# A minibinder against an archaeal DUF429 protein

The target is a DUF429 domain-containing protein from Archaea: MIRSAGIDLAGNPKNKTGFCILEVNAGKWVFTKTLLSDCEIIAELEKAKPNIVAIDAPITFSGKNRLCDIELHEYGALPVTLRGMEVLAVRGSELAKELSNFKLIEIYATATAKILGFYDKNEKKVQKALLNSGIKGDIETRFLTKDELDAIFAAMTGYLHLEGMTEEKGGEDGKIVVPRV

The starting binder has 63 residues: NDDDDDDEEIKQLMSDVLRILFGDDASSSGGSLSKEEKRKVWRKAAKKVRKIRRKKKRRRARQ

A model of the two together, with the target as the first chain:
């Protein structure tokens, strides 16, 4: 059994962060929720003990633009120096320091969704597409939030990474993992 | 239109390959594929997706 954790991190901890555990064994099952604080995120990861943690936020930040964000501009990636992105990058890089016990990758959920062909502005269509791909669990029981759907894409990217089906964008200043299609 | 058909084809290809990777496909029969077999399935689907995307790009460039 493989567990991939996906985190759609909000820049402000008062806003909801999407969280997903993807379990892969005889099928694929997602358990999703929203969280607020870094302490809640860390506690959930320690409970789940995932094989990989995939974060939809910059986990490196030096105050300068990163090559990975430039390379993924075609998918909508923004520079970490933009005001909203800077707040997220500071939080993401600080959280990453707390997660040293885990295998950690940075992903960009919008890029994953676009590369896999599941991207849509209508989140209900995204959820329907994911259901049609055979994902089970919480996705079957209620309408998921945008944050939770992005966390699913993060967890999927983590799983694909463990299977050797990804590539890295960027360099020493930061790397974003995307599906290799 | 042709772009919508291409987008649906890509979505279906990726859905099918994800079912195979996660073991839901009846062809998997509850047995797991090796990592190399999974990678071959993935590469085959990826090649088809790239071909569809190149065709879509050429069509848009002519408009």
């Amino acid at each position: 059994m493989i567990r991939s954790a996906g985190i759609d991190l909000a820049g402000n901890p008062k806003n909801k962060t999407g969280f997903c555990i993807l379990e892969v064994n005889a099928g694929k099952w997602v358990f999703t929720k929203t969280l607020l604080s870094d302490c809640e995120i860390i506690a959930e990861l320690e409970k789940a003990k995932p094989n990989i943690v995939a974060i939809d936020a910059p986990i490196t930040f030096s105050g300068k633009n990163r090559l990975c964000d430039i390379e993924l501009h075609e998918y909508g990636a923004l520079p970490v120096t933009l005001r909203g992105m800077e707040v997220l990058a500071v939080r993401g890089s600080e959280l990453a320091k707390e997660l040293s016990n885990f295998k950690l990758i940075e992903i960009y959920a919008t890029a994953t969704a676009k590369i896999l062909g599941f991207y849509d502005k209508n989140e209900k269509k995204v959820q329907k597409a994911l259901l049609n791909s055979g994902i089970k669990g919480d996705i079957e029981t209620r309408f998921l939030t945008k944050d939770e759907l992005d966390a699913i894409f993060a967890a999927m990217t983590g799983y694909l990474h463990l299977e050797g089906m990804t590539e890295e964008k960027g360099g020493e200043d930061g790397k974003i993992v995307v599906p290799r299609v | 239109n042709d772009d919508d058909d291409d987008d649906e084809e890509i979505k279906q290809l990726m859905s099918d390959v994800l079912r195979i990777l996660f073991g839901d496909d009846a062809s998997s029969s509850g047995g797991s594929l090796s990592k190399e077999e999974k990678r071959k399935v993935w590469r085959k689907a990826a090649k088809k997706v790239r071909k569809i995307r190149r065709k879509k790009k050429r069509r848009r460039a002519r408009q």

Binder helix 1 lies against target L116, F118 and S133. The following loop reaches target V24, K28 and Y159, and helix 2 spans target E163, M165 and the terminal V181.

Every structure and binding effect described here is predicted by computation, not measured. Each candidate is made from, and compared with, the best design so far, called the template.

## The two helices and their anchoring loop

Candidate 1 carries K11L/R39Q, and predicted affinity rises. In helix 1, L11 keeps lysine's contact with target F118 and adds A129. In helix 2, Q39 hydrogen-bonds to the target E163 backbone, as arginine did. Leucine plausibly suits the nonpolar patch better, though neither mutation is tested alone. Both enter the template.

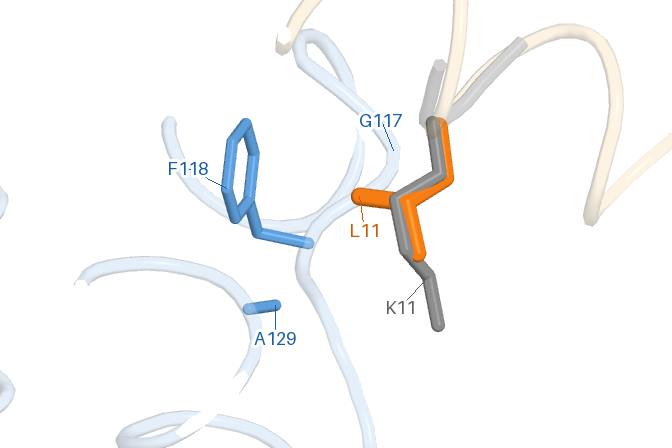
K11L beside target G117, F118 and A129, with the old side chain gray, the new one orange and target residues blue. Here and below, any dashes link polar atoms that lie close in one sampled model; the discussion ignores those that don't recur across predictions.

With L11I/K38L/R53P, candidate 2 is strongly disfavored and has no reliable bound structure. Template K38 hydrogen-bonds to target Y159 and pairs with E163, while R53 bonds to the target backbone at K114 and I115. Neither replacement side chain can do this, and proline may also distort helix 2.

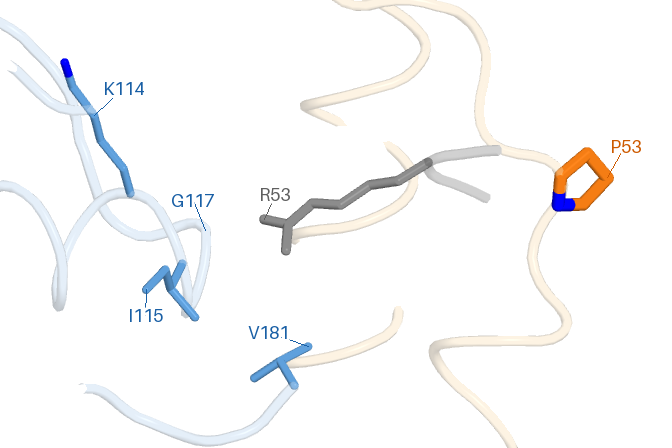
R53P overlaid on the template pose, near target K114, I115 and V181.

Candidate 3 introduces R19E/F22Y/Q39N, and predicted affinity falls sharply. Its placement is uncertain. Template R19 donates a hydrogen bond to the target N132 backbone, which glutamate's side chain cannot do, but the other mutations may contribute too.

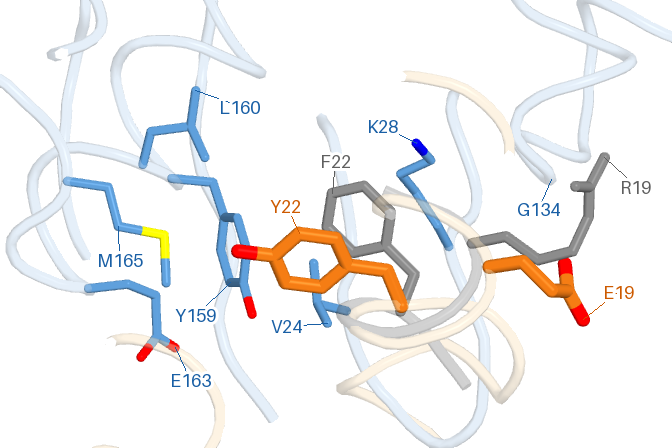
F22Y and R19E on the template pose, with target V24, K28, G134 and Y159.

L11K/S15A/F22Q, candidate 4, is heavily disfavored, leaving no dependable model of the complex. Template F22 rests against target V24, K28 and Y159, and S15 against target S133. Putting polar groups at both 11 and 22 probably weakens nonpolar packing.

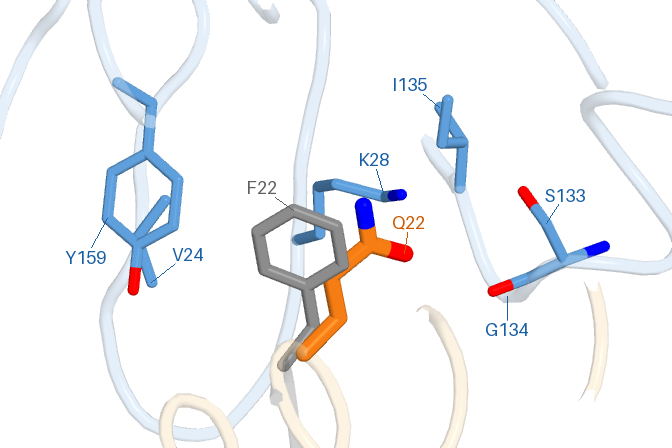
F22Q on the template pose, near target V24, K28 and Y159.

For candidate 5, L11Y/W42Y, predicted affinity falls. Y11 adds contact with target G117 and a hydrogen bond to the A129 backbone. Y42 retains target M165 and the bond to the R180 backbone, but loses tryptophan's contacts with L116, L160, P179 and V181. Binder V49 also leaves V181. The smaller ring seems to cover this broad hydrophobic surface less well.

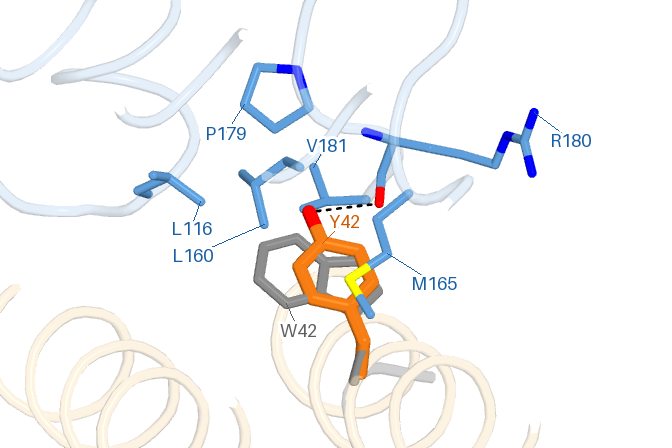
W42Y among target L116, L160, M165, P179, R180 and V181.

## The surfaces around target F118 and Y159

Candidate 6, S15D/L18F/R19M, shows a large drop in predicted affinity and cannot be placed reliably. Template S15 and R19 touch target S133, while L18 meets target F118. Added charge, added bulk or loss of arginine's hydrogen bond could each be responsible.

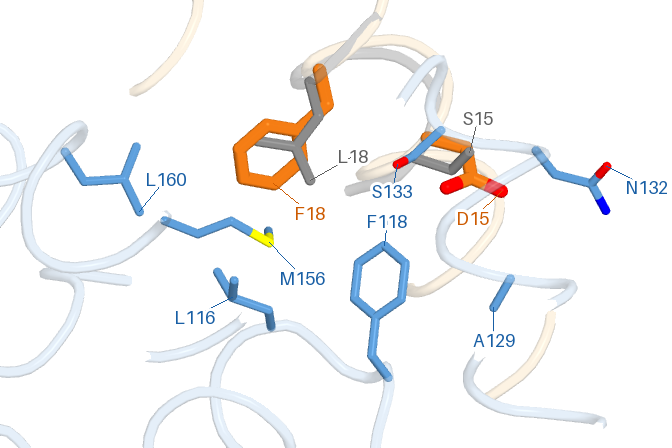
L18F and S15D on the template pose, near target F118, N132 and S133.

L11F/F22M makes candidate 7, which the calculation disfavors. F11 keeps target F118 and A129 and adds G117. M22 keeps phenylalanine's partners and gains a backbone hydrogen bond with target G27. These contacts do not explain the decline.

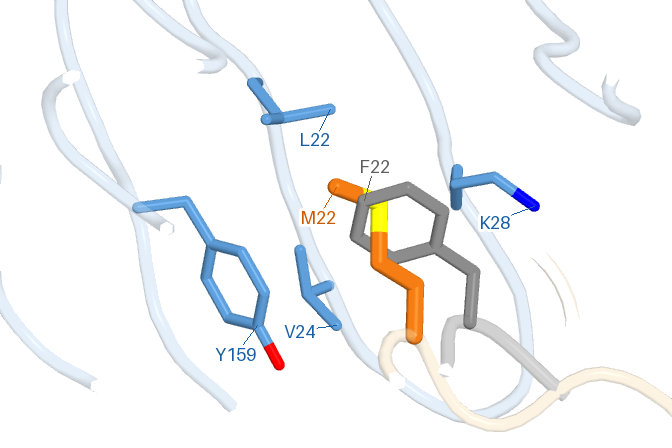
F22M beside target L22, V24, K28 and Y159.

In candidate 8, S15L/K38F/R50I, predicted affinity falls steeply, with no clear binding arrangement. Phenylalanine cannot reproduce K38's salt bridge to target E163, and leucine may crowd target S133. The effect of replacing R50, which lies against target V181, is unresolved.

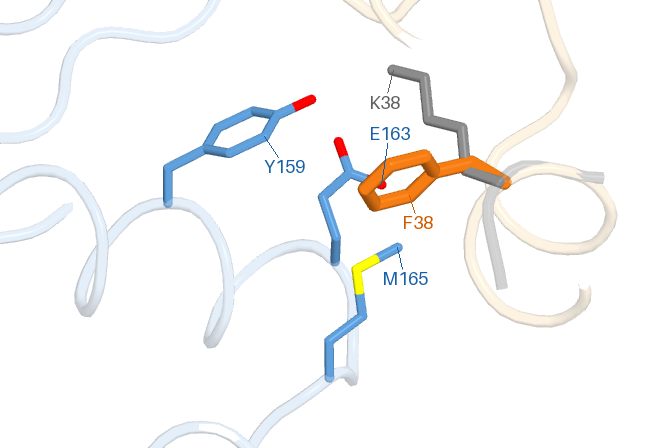
K38F on the template pose, facing target Y159, E163 and M165.

Candidate 9 combines L21Y/R53W and is strongly disfavored. Without a trustworthy structure, the template offers the only clues: tyrosine may be too large where L21 meets target M165, and tryptophan is unlikely to preserve R53's bonds to the target backbone.

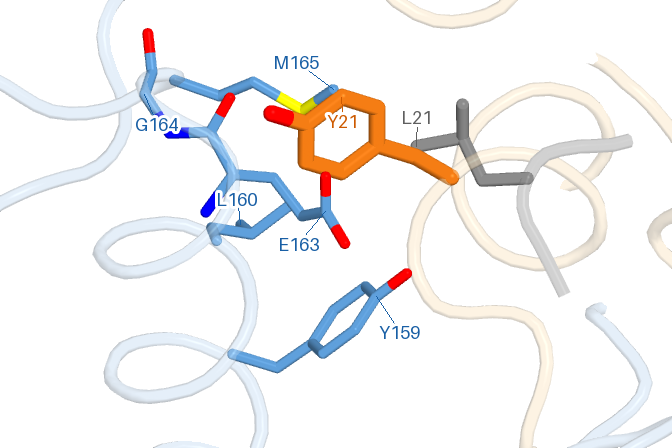
L21Y on the template pose, near target Y159, L160 and M165.

With L11W/F22I/W42Q in candidate 10, predicted affinity drops far below the template's. No convincing complex emerges. All three positions supply nonpolar packing in the template, and glutamine is probably a poor substitute for W42's broad ring.

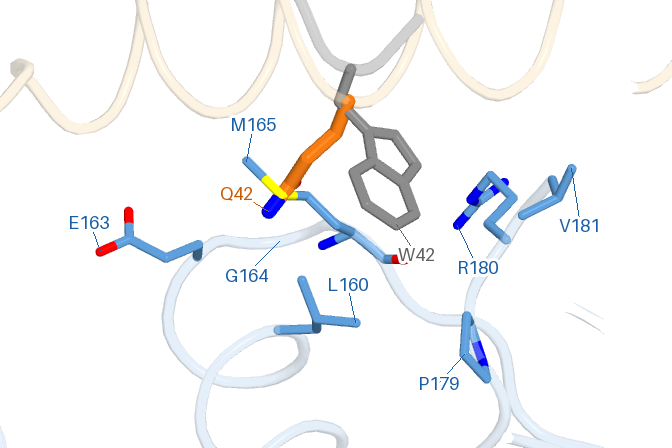
W42Q on the template pose, among target L160, M165, P179 and V181.

Candidate 11, L11K/F22Y, is also heavily disfavored, and its contacts are uncertain. The starting design accommodates K11, so suspicion falls partly on tyrosine's added hydroxyl near target V24 and Y159, although that change is not isolated.

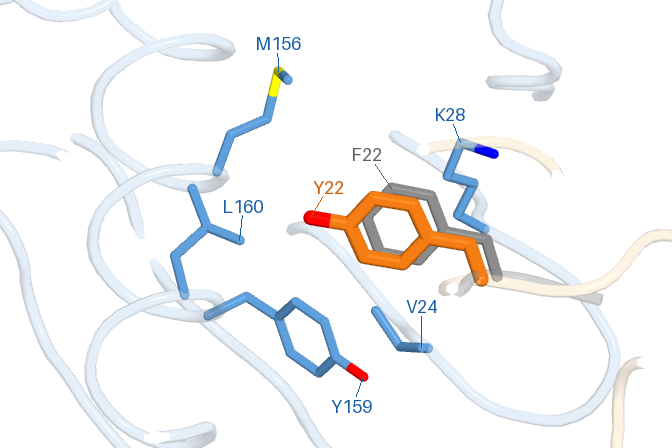
F22Y beside target V24, K28, M156 and Y159.

## The binder loop and its flanking helices

Candidate 12 carries L21V/F22M/G23M and is favored by the calculation. V21 keeps target M165 and adds a backbone hydrogen bond to target Y159. M22 exchanges target V24 for L22 while retaining K28 and Y159. M23, like glycine before it, only grazes the surface.

Unchanged residues shift too: binder D24 gains a hydrogen bond to the target M1 backbone and contacts with I2 and V24, while binder W42 loses target P179. Since F22M also appears in disfavored candidate 7, the gain may reflect the loop settling as a unit. All three mutations join the template.

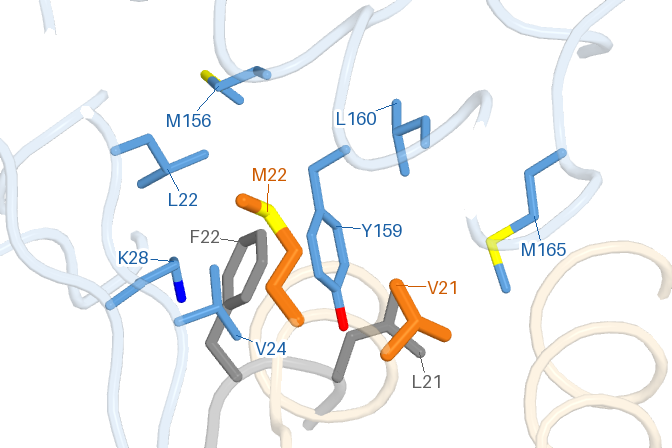
F22M and L21V with target L22, K28, Y159 and M165.

For I10T/M14Y/R19Y, candidate 13, predicted affinity falls sharply and the binding mode is undefined. Template I10 is peripheral, so likelier causes are a rigid ring replacing M14 against target L116 and the loss of R19's bond to target N132.

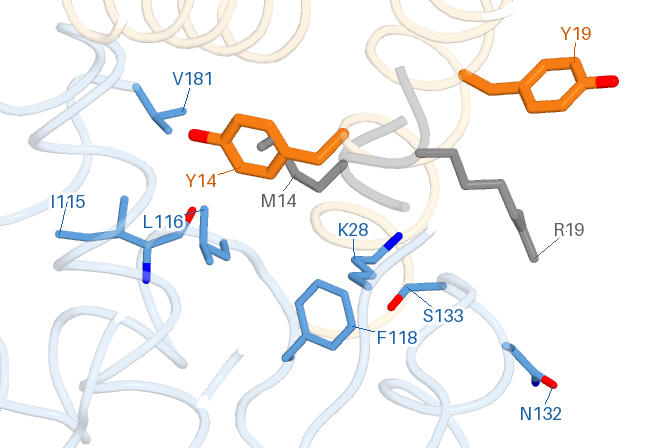
R19Y and M14Y on the template pose, near target L116, F118, N132 and S133.

Candidate 14, V21S/D24E/K35R, is strongly disfavored. S21 keeps valine's contacts, and position 35 moves its hydrogen bond from the backbone of target L162 to that of E163. E24 gives up aspartate's contacts with target M1, I2, V24 and N25, merely brushing A26, G27 and K28. Binder M22, W42 and R53 also lose packing against target L22, V181 and I115, respectively. One extra methylene may unsettle the loop, though the other mutations could share the blame.

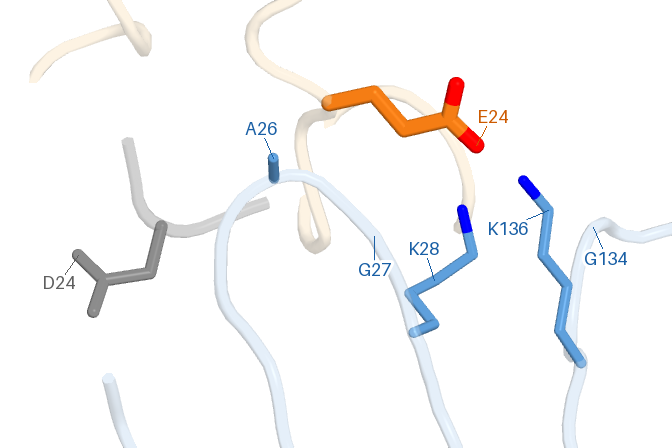
D24E near target A26, G27 and K28, with the template overlaid on the new pose.

M23G/G31K/K55R, candidate 15, leaves predicted affinity essentially unchanged. Position 23 still skims the target, and positions 31 and 55 make no lasting contact before or after. Binder M22 trades target L22 for L160, and binder D24 loses target M1 and I2, suggesting that those particular contacts are dispensable. The template stays.

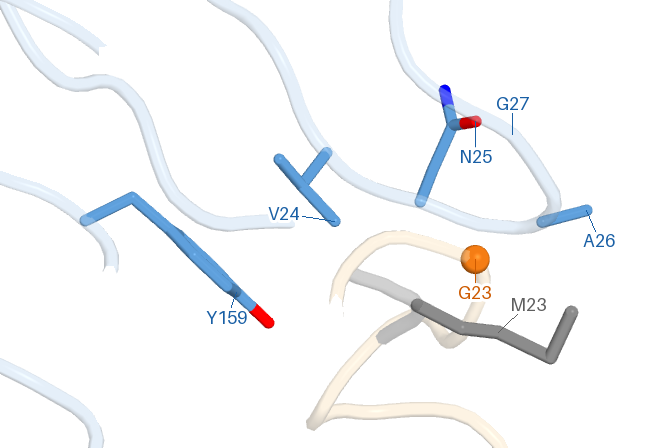
M23G beside target V24, N25, A26, G27 and Y159.

Candidate 16 introduces L11D/M14L, and predicted affinity plunges. There is no reliable structure, but aspartate would put a charge where leucine meets nonpolar target F118 and A129. Branched L14 may also fit target L116 less well than flexible methionine.

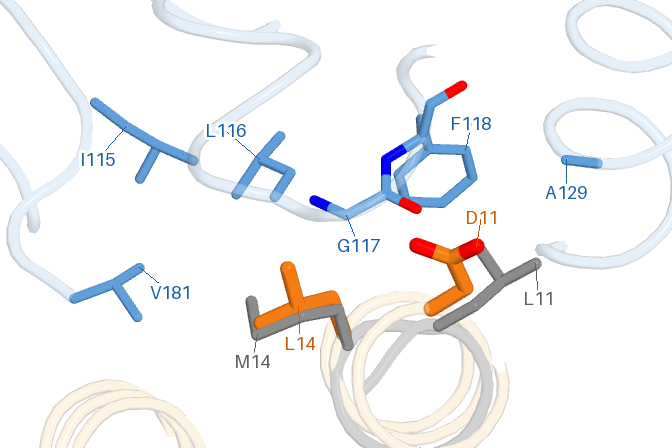
M14L and L11D on the template pose, near target L116, F118 and A129.

## The whole interface

The best design is candidate 12, which carries K11L/L21V/F22M/G23M/R39Q relative to the start: NDDDDDDEEILQLMSDVLRIVMMDDASSSGGSLSKEEKQKVWRKAAKKVRKIRRKKKRRRARQ

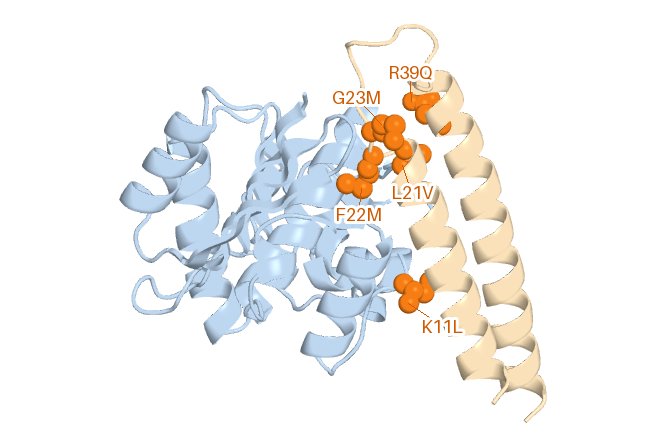
The final complex, with the target pale blue, the binder pale orange and side chains that differ from the start as orange spheres.

The predictions favor moderately sized nonpolar side chains on binder helix 1, with L11, M14 and L18 covering target L116, F118 and A129. Around the loop, they favor V21 and M22 together near target Y159, with aspartate retained at 24. On helix 2, they favor tryptophan at 42, spanning target L116, L160, M165 and V181. Binder R19, Q39 and R53 supply hydrogen bonds to the target backbone, while positions 23, 31 and 55 appear more tolerant.

Disfavored designs include those with charged or aromatic residues at 11, polar residues at 22, smaller residues at 42, or replacements for S15, R19, D24, K38 or R53. Because these mutations all come in combinations, each warning is an inference. Overall, the calculation favors closely fitting nonpolar side chains bordered by hydrogen-bond donors, and gives no support to adding aromatic bulk.